# Fitting a nanobody to a DUF3168 protein

This site poses a problem of mixed chemistry. Its helices, strands and loops set nonpolar patches beside acidic and basic side chains, so a binder has to cover the former without leaving the latter stranded away from water. The target is a DUF3168 domain-containing protein from Roseobacteraceae, possibly one domain of it, and the binder is a 120-residue nanobody. All structures and binding outcomes here are computed, and none has experimental backing.

Target: MEEALTTLVLGHAPLRDLVGGRVHWLRQPRDAEGFPYVNLTLVSDLHAYHMEGPSGLHRTRVQTDTWAETYGTATSVRRALTDHLSGFRGREGAIRFQGIFVGEARDFNDETTGGERQLFRASVDLDISWNEEV

Starting nanobody: QVQLQESGGGLVQAGGSLRLSCAASGSISSIDIRGWYRQAPGKQRELLASISSGGLEFYADSVKDRFTISRDNAKNTVYLQINSLKPEDTAVYYCNSLIIRGGVADDDYWGQGTQVTVSS

Modelled complex:
Amino acid sequence: MEEALTTLVLGHAPLRDLVGGRVHWLRQPRDAEGFPYVNLTLVSDLHAYHMEGPSGLHRTRVQTDTWAETYGTATSVRRALTDHLSGFRGREGAIRFQGIFVGEARDFNDETTGGERQLFRASVDLDISWNEEV
Amino acid sequence: QVQLQESGGGLVQAGGSLRLSCAASGSISSIDIRGWYRQAPGKQRELLASISSGGLEFYADSVKDRFTISRDNAKNTVYLQINSLKPEDTAVYYCNSLIIRGGVADDDYWGQGTQVTVSS
Repeated sequence: MEEALTTLVLGHAPLRDLVGGRVHWLRQPRDAEGFPYVNLTLVSDLHAYHMEGPSGLHRTRVQTDTWAETYGTATSVRRALTDHLSGFRGREGAIRFQGIFVGEARDFNDETTGGERQLFRASVDLDISWNEEV
Repeated sequence: QVQLQESGGGLVQAGGSLRLSCAASGSISSIDIRGWYRQAPGKQRELLASISSGGLEFYADSVKDRFTISRDNAKNTVYLQINSLKPEDTAVYYCNSLIIRGGVADDDYWGQGTQVTVSS
């Protein structure tokens, strides 16, 4: 599912124009450079079951974090994410997105990163219903 | 390790149409985003359209009603149909492939470009 979600995010040109290829799972790589960037974090993954066993349906919560050098940039990237993903249904590779729902948005001002840069973090969670298809 | 080859550019009168092709060869990933860009002299390269391996399409507002992107995965080829051409569409047109591996974007791959010239 991770590759499919990354592909879905970067397939939206307004997002790609803002972040380039800077979409990462968990954290930005140590040698990666540039702002803004988006981190994706798996928060939970629930499998649906039916009487014959697992149905293959997943409900996954992913936290998105946009890191930027200005508040306006951080919130602009998050808005582009939510505008693109809210209510999305479709296929990407072997993954069928049954629906993506946008959760609560959160803003942070993190001054603790070395003290040399003031970075802004804009967060929003995604609730994703998905299954694998052949 | 991926090589991209554009074709189909040329000189065309305003109001005309062209079909650009971008064939990919080499080490092909199963998950990618293919795109068409253009760059006019003195301007920055701009994205026109993209299509994911899953068939998700995007179009820039400036070309949304005139350009159509498509892909043929069996031939590893992406097409751009460009209709109702205007002199302002004169540019070098580049194709691009962004490979997705392990949930992250790898480096971009670019073609050498094909010239499209629209005469009035």

Residues are numbered sequentially along each chain, not by an antibody scheme. In the starting model, CDR1 lies against the target helix bearing Thr7 and Leu10, CDR2 reaches the target's Glu92, and CDR3 spans the target's Glu3, Arg16 and Trp25. Each step mutates the template, meaning the best design so far.

## 1. Ala105Val + Asp107Gly

The binder with Ala105Val + Asp107Gly is predicted to bind more avidly than the template, here the starting design. Both positions are in CDR3. Valine rests on the target's Gly21 as alanine does, while neither residue at 107 keeps a steady contact. A larger nonpolar group may cover Gly21 better, or losing the aspartate may alter the loop's charge and flexibility; their effects cannot be separated. Both mutations enter the template.

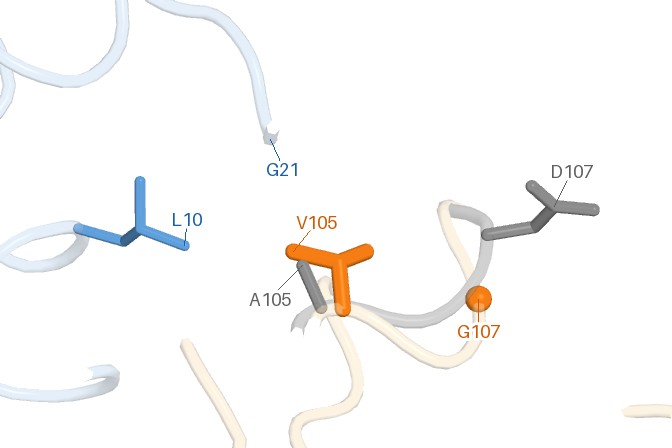
Ala105Val + Asp107Gly with target Leu10 and Gly21; in the close-ups, old side chains are gray, new ones orange and target residues blue. Here and below, any dashes link polar atoms that lie close in one sampled model; a bond that most other predictions lack is treated as absent in the text.

## 2. Gly54Pro

If Gly54Pro goes ahead, the template is expected to remain by far the better binder. Gly54, in CDR2, hydrogen-bonds through its backbone to the target's Glu92. With proline, no reliable bound arrangement emerges. Proline lacks an amide hydrogen and restricts the backbone, and either could disrupt this loop. Glycine stays.

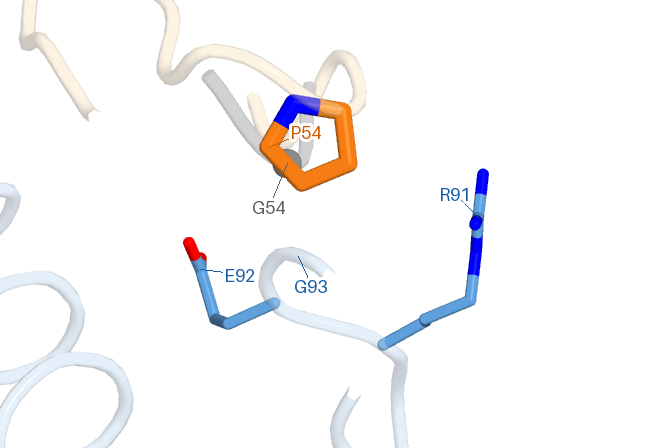
Gly54Pro with target Arg91, Glu92 and Gly93.

## 3. Val104Asn

The binder with Val104Asn outbinds the template in the prediction. The CDR3 valine only grazes the target's Thr6, Val23 and His24, whereas asparagine hydrogen-bonds to the backbone of target Trp25. An amide plausibly suits this exposed piece of strand better than a loosely seated nonpolar group.

The interface also shifts elsewhere. Binder Tyr37 and Leu47 engage target Arg16, and binder Ser50 bonds to the backbone of Gly11, while binder Ile31, Ile33 and Ser53 lose contact with Thr7, Gly11 and Glu92, respectively. Asn104 is carried forward.

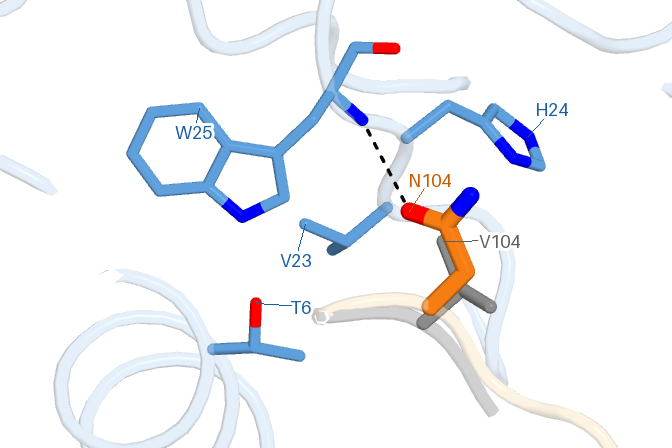
Val104Asn with target Thr6, Val23, His24 and Trp25.

## 4. Gly102Ser

With Gly102Ser, the modelled binder should hold the target about as avidly as the template does. This CDR3 glycine now hardly meets the target's Glu3, and serine makes a backbone hydrogen bond to it. Such a bond may do little more than replace one to water. The template keeps Gly102.

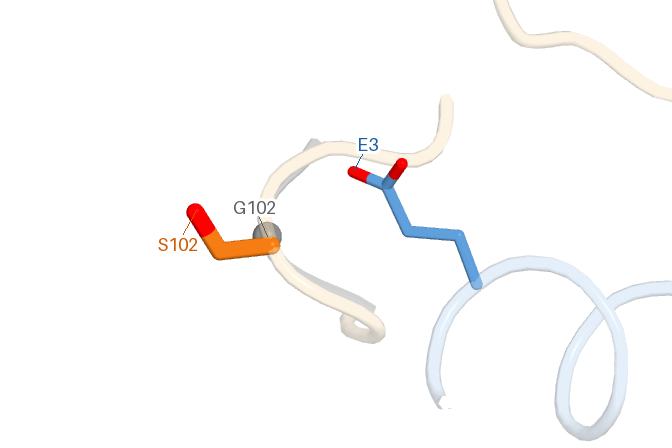
Gly102Ser with target Glu3.

## 5. Ser52Asn + Leu56Ser

Should Ser52Asn + Leu56Ser be made, the template is predicted to be much the stronger binder. In CDR2, Asn52 preserves the serine's hydrogen bond to target Glu92 and adds contact with Thr7. Leu56 lies against the target's Phe88, Arg91 and Glu92 and bonds to Glu92 through its backbone, but Ser56 only brushes that glutamate.

The binder's Tyr37, Leu47 and Ser50 lose the contacts gained in step 3, although its Phe58 meets Ala13 and its Asp108 pairs with Arg16. Lost leucine packing and crowding at 52 are both possible causes. Neither mutation is kept.

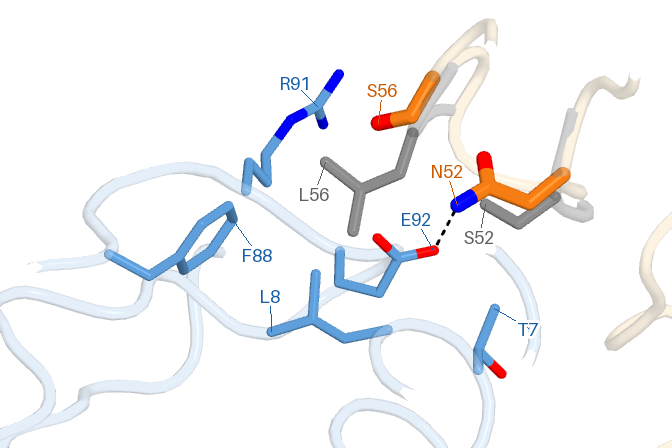
Ser52Asn + Leu56Ser with target Thr7, Leu8, Phe88, Arg91 and Glu92.

## 6. Ile33Val

The Ile33Val binder underperforms the template in predicted binding. Ile33, in CDR1, sits against Thr7 and Leu10 on the target helix. Valine, one carbon smaller, reaches only Thr7, which suggests that hydrophobic contact with Leu10 matters. The template is unchanged.

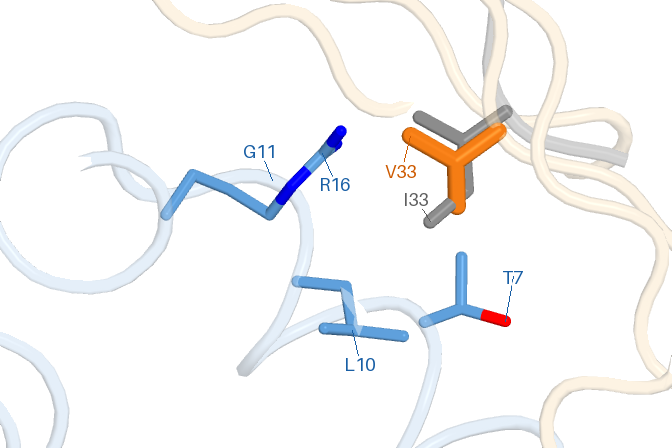
Ile33Val with target Thr7, Leu10, Gly11 and Arg16.

## 7. Val105Asn

The binder carrying Val105Asn is expected to bind less avidly than the template. Asparagine keeps the CDR3 contact with target Gly21 and adds a hydrogen bond to its backbone. Elsewhere, binder Ile33 gains contact with Gly11 and binder Tyr37 loses its bond to Arg16. The new hydrogen bond may not repay the cost of stripping water from an amide where valine fits. Val105 stays.

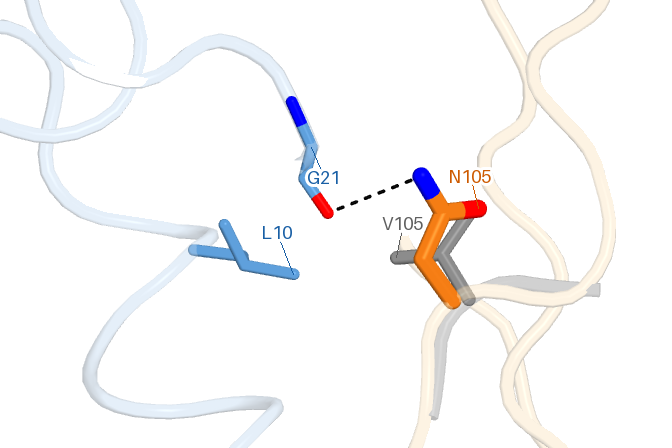
Val105Asn with target Leu10 and Gly21.

## 8. Asn96Tyr

If Asn96Tyr goes ahead, the template remains the better binder in the model. Asn96, at the base of CDR3, hydrogen-bonds to target Arg16, while tyrosine finds no lasting partner. Binder Tyr37 and Leu47 also let go of Arg16, and binder Ser50 of Gly11. New contacts from binder Ile33, Ser53 and Phe58 do not make up the difference. The ring is probably too large to present an acceptor to the arginine, and the mutation is dropped.

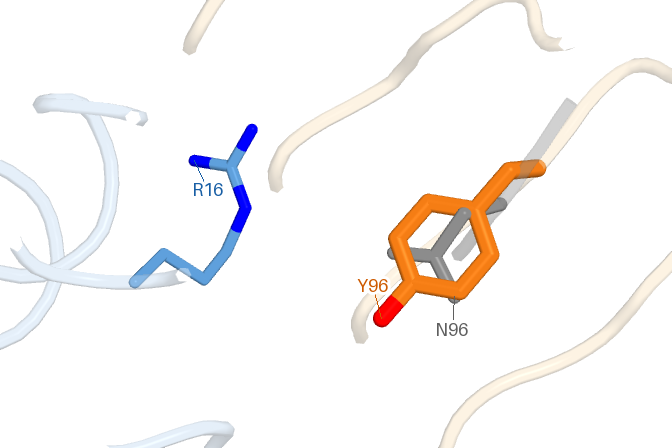
Asn96Tyr with target Arg16.

## 9. Ile33Leu

The binder with Ile33Leu is computed to outbind the template. The CDR1 side chain trades target Thr7 for Gly11 while holding on to Leu10, and binder Ser50 loses its bond to the Gly11 backbone. Leucine branches farther from the main chain than isoleucine or valine, which may let it fill the space that glycine leaves on the helix. Leu33 joins the template.

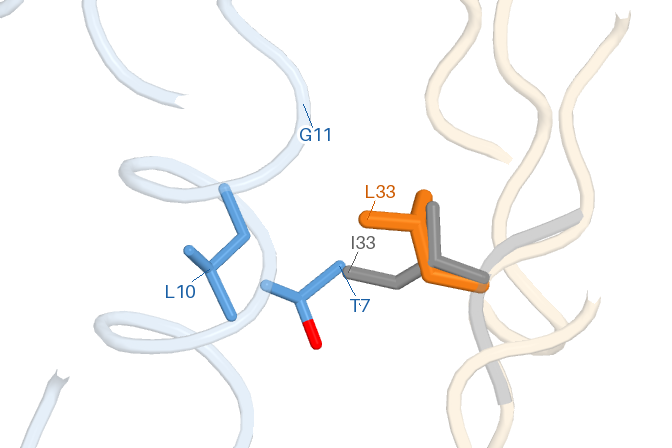
Ile33Leu with target Thr7, Leu10 and Gly11.

## 10. Ser52Gly

With Ser52Gly, the binder should have a higher predicted avidity for the target than the template. Glycine gives up the serine's hydrogen bond to target Glu92 and only skims that residue and Thr7. However, the backbones of binder Ser53 and Gly55 now bond to Glu92, and binder Phe58 settles on Thr7. Removing the side chain seems to let CDR2 wrap the glutamate with its main chain. Gly52 is carried forward.

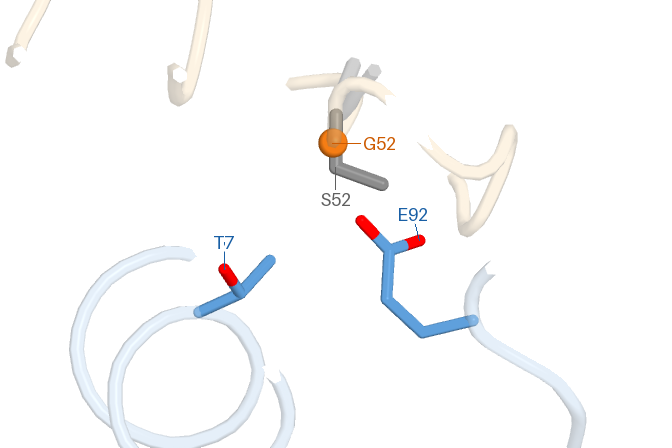
Ser52Gly with target Thr7 and Glu92.

## 11. Leu33Asn

If Leu33Asn is made, the template is expected to be the better binder by a wide margin. Asparagine abandons the target's Leu10 and Gly11 and hydrogen-bonds to Arg16, while binder Asn96 and Asp108 lose their hold on that arginine. In CDR2, Phe58 moves from target Thr7 to Phe88, and Leu56 picks up Leu8 and Arg91. As with valine, losing Leu10 accompanies a poorer prediction, and the polar group may also compete with the arginine's existing partners. Leu33 stays.

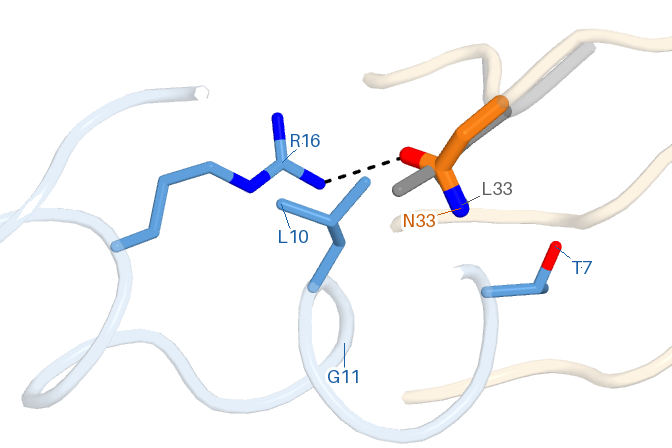
Leu33Asn with target Thr7, Leu10, Gly11 and Arg16.

## 12. Asp108Ser

The Asp108Ser binder roughly matches the template in predicted binding. The CDR3 aspartate forms a salt bridge with target Arg16, and serine makes no steady contact. The bridge appears dispensable, perhaps because water competes for it or because the arginine has other partners. With nothing gained, Asp108 is retained.

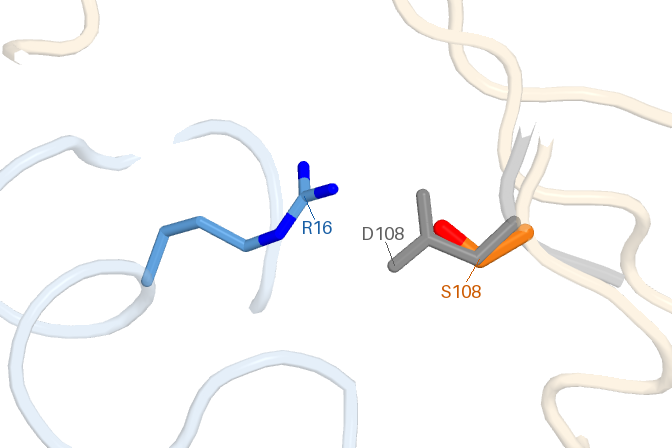
Asp108Ser with target Arg16.

## 13. Phe58Asn + Ile100Leu

The binder with Phe58Asn + Ile100Leu is predicted to bind about as avidly as the template. In CDR2, Phe58 covers the target's Thr7, Leu8, Gly11 and His84, of which asparagine keeps only Gly11. In CDR3, Leu100 retains target Thr6 but loses Glu3. Meanwhile binder Leu33 shifts from Gly11 to Thr7, binder Leu56 reaches Leu8, and binder Tyr37 leans on Arg16. This repacking may offset the missing ring, though neither mutation is tested alone. The template is unchanged.

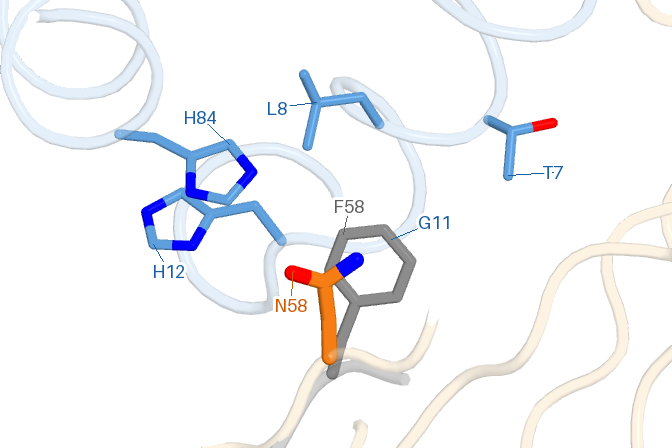
Phe58Asn with target Thr7, Leu8, Gly11, His12 and His84.

## 14. Ile31Asn + Asn96Asp

If Ile31Asn + Asn96Asp goes ahead, the template is expected to be about matched as a binder. In CDR1, Asn31 keeps the isoleucine's contact with target Glu3 and adds a hydrogen bond. In CDR3, Asp96 turns the hydrogen bond to target Arg16 into a salt bridge. Desolvation may cancel these gains, or one mutation may offset the other. Neither is adopted.

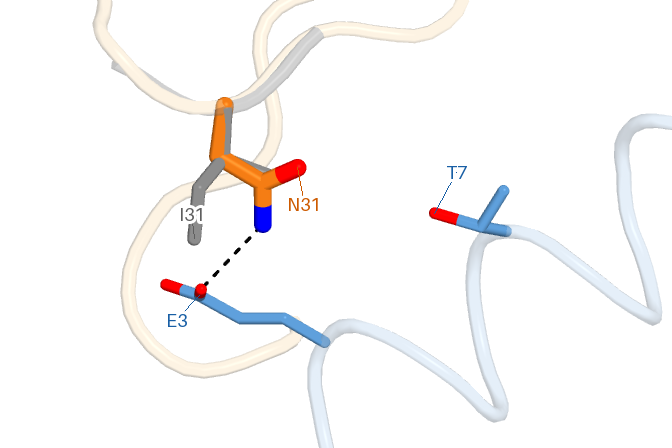
Ile31Asn with target Glu3 and Thr7.

## 15. Gly54Leu

The binder with Gly54Leu falls far short of the template in predicted binding. Leucine keeps the backbone bond to target Glu92, but the glycine's main-chain hydrogen bond with target Gly93 gives way to simple packing. Binder Gly55 also loses its bond to Glu92. Taken with the proline result, this suggests that the loop needs the small size or backbone freedom of glycine, which stays.

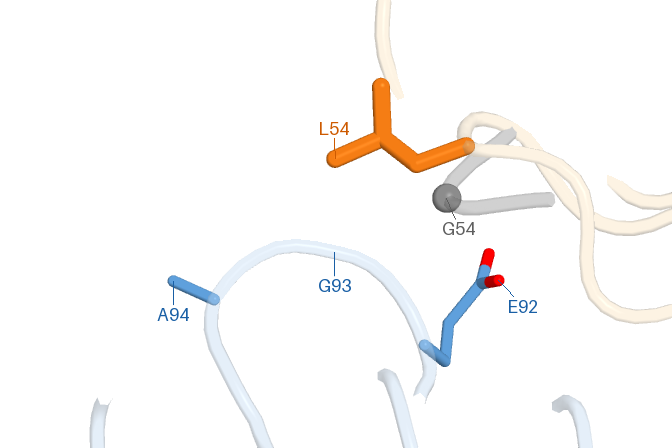
Gly54Leu with target Glu92, Gly93 and Ala94.

## The resulting design

The best design is the template from step 10, carrying Ile33Leu + Ser52Gly + Val104Asn + Ala105Val + Asp107Gly. It is predicted to bind far better than the starting nanobody, with a confidently modelled interface.

Final nanobody: QVQLQESGGGLVQAGGSLRLSCAASGSISSIDLRGWYRQAPGKQRELLASIGSGGLEFYADSVKDRFTISRDNAKNTVYLQINSLKPEDTAVYYCNSLIIRGGNVDGDYWGQGTQVTVSS

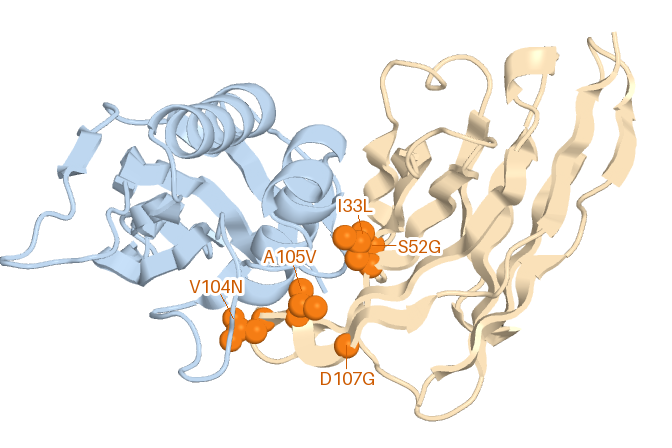
The whole final complex, with the target pale blue, the binder pale orange and side chains that differ from the start shown as orange spheres.

## What this target wants

On the target helix, the predictions favor a nonpolar side chain at binder position 33 that reaches Leu10, with leucine the best of those tried. Binder Leu98 also covers Leu10 but is untested. Around target Glu92 and Gly93, they favor a CDR2 that bonds through its backbone, with glycine at 52 and 54. The neighboring Leu56 supplies packing, though its contribution is not isolated.

In CDR3, the predictions favor asparagine at 104 for the backbone of target Trp25, and valine over asparagine at 105 against target Gly21. Target Arg16 appears best served by a compact acceptor at binder position 96, either asparagine or possibly aspartate. Binder positions 102 and 108 tolerate serine, and 31, 58 and 100 tolerate the paired changes tried.

The models argue against proline or bulk at 54, a short or polar residue at 33, tyrosine at 96, and Asn52 together with Ser56. An extra hydrogen bond is no guarantee of better predicted binding, especially when it displaces a well-fitted nonpolar side chain.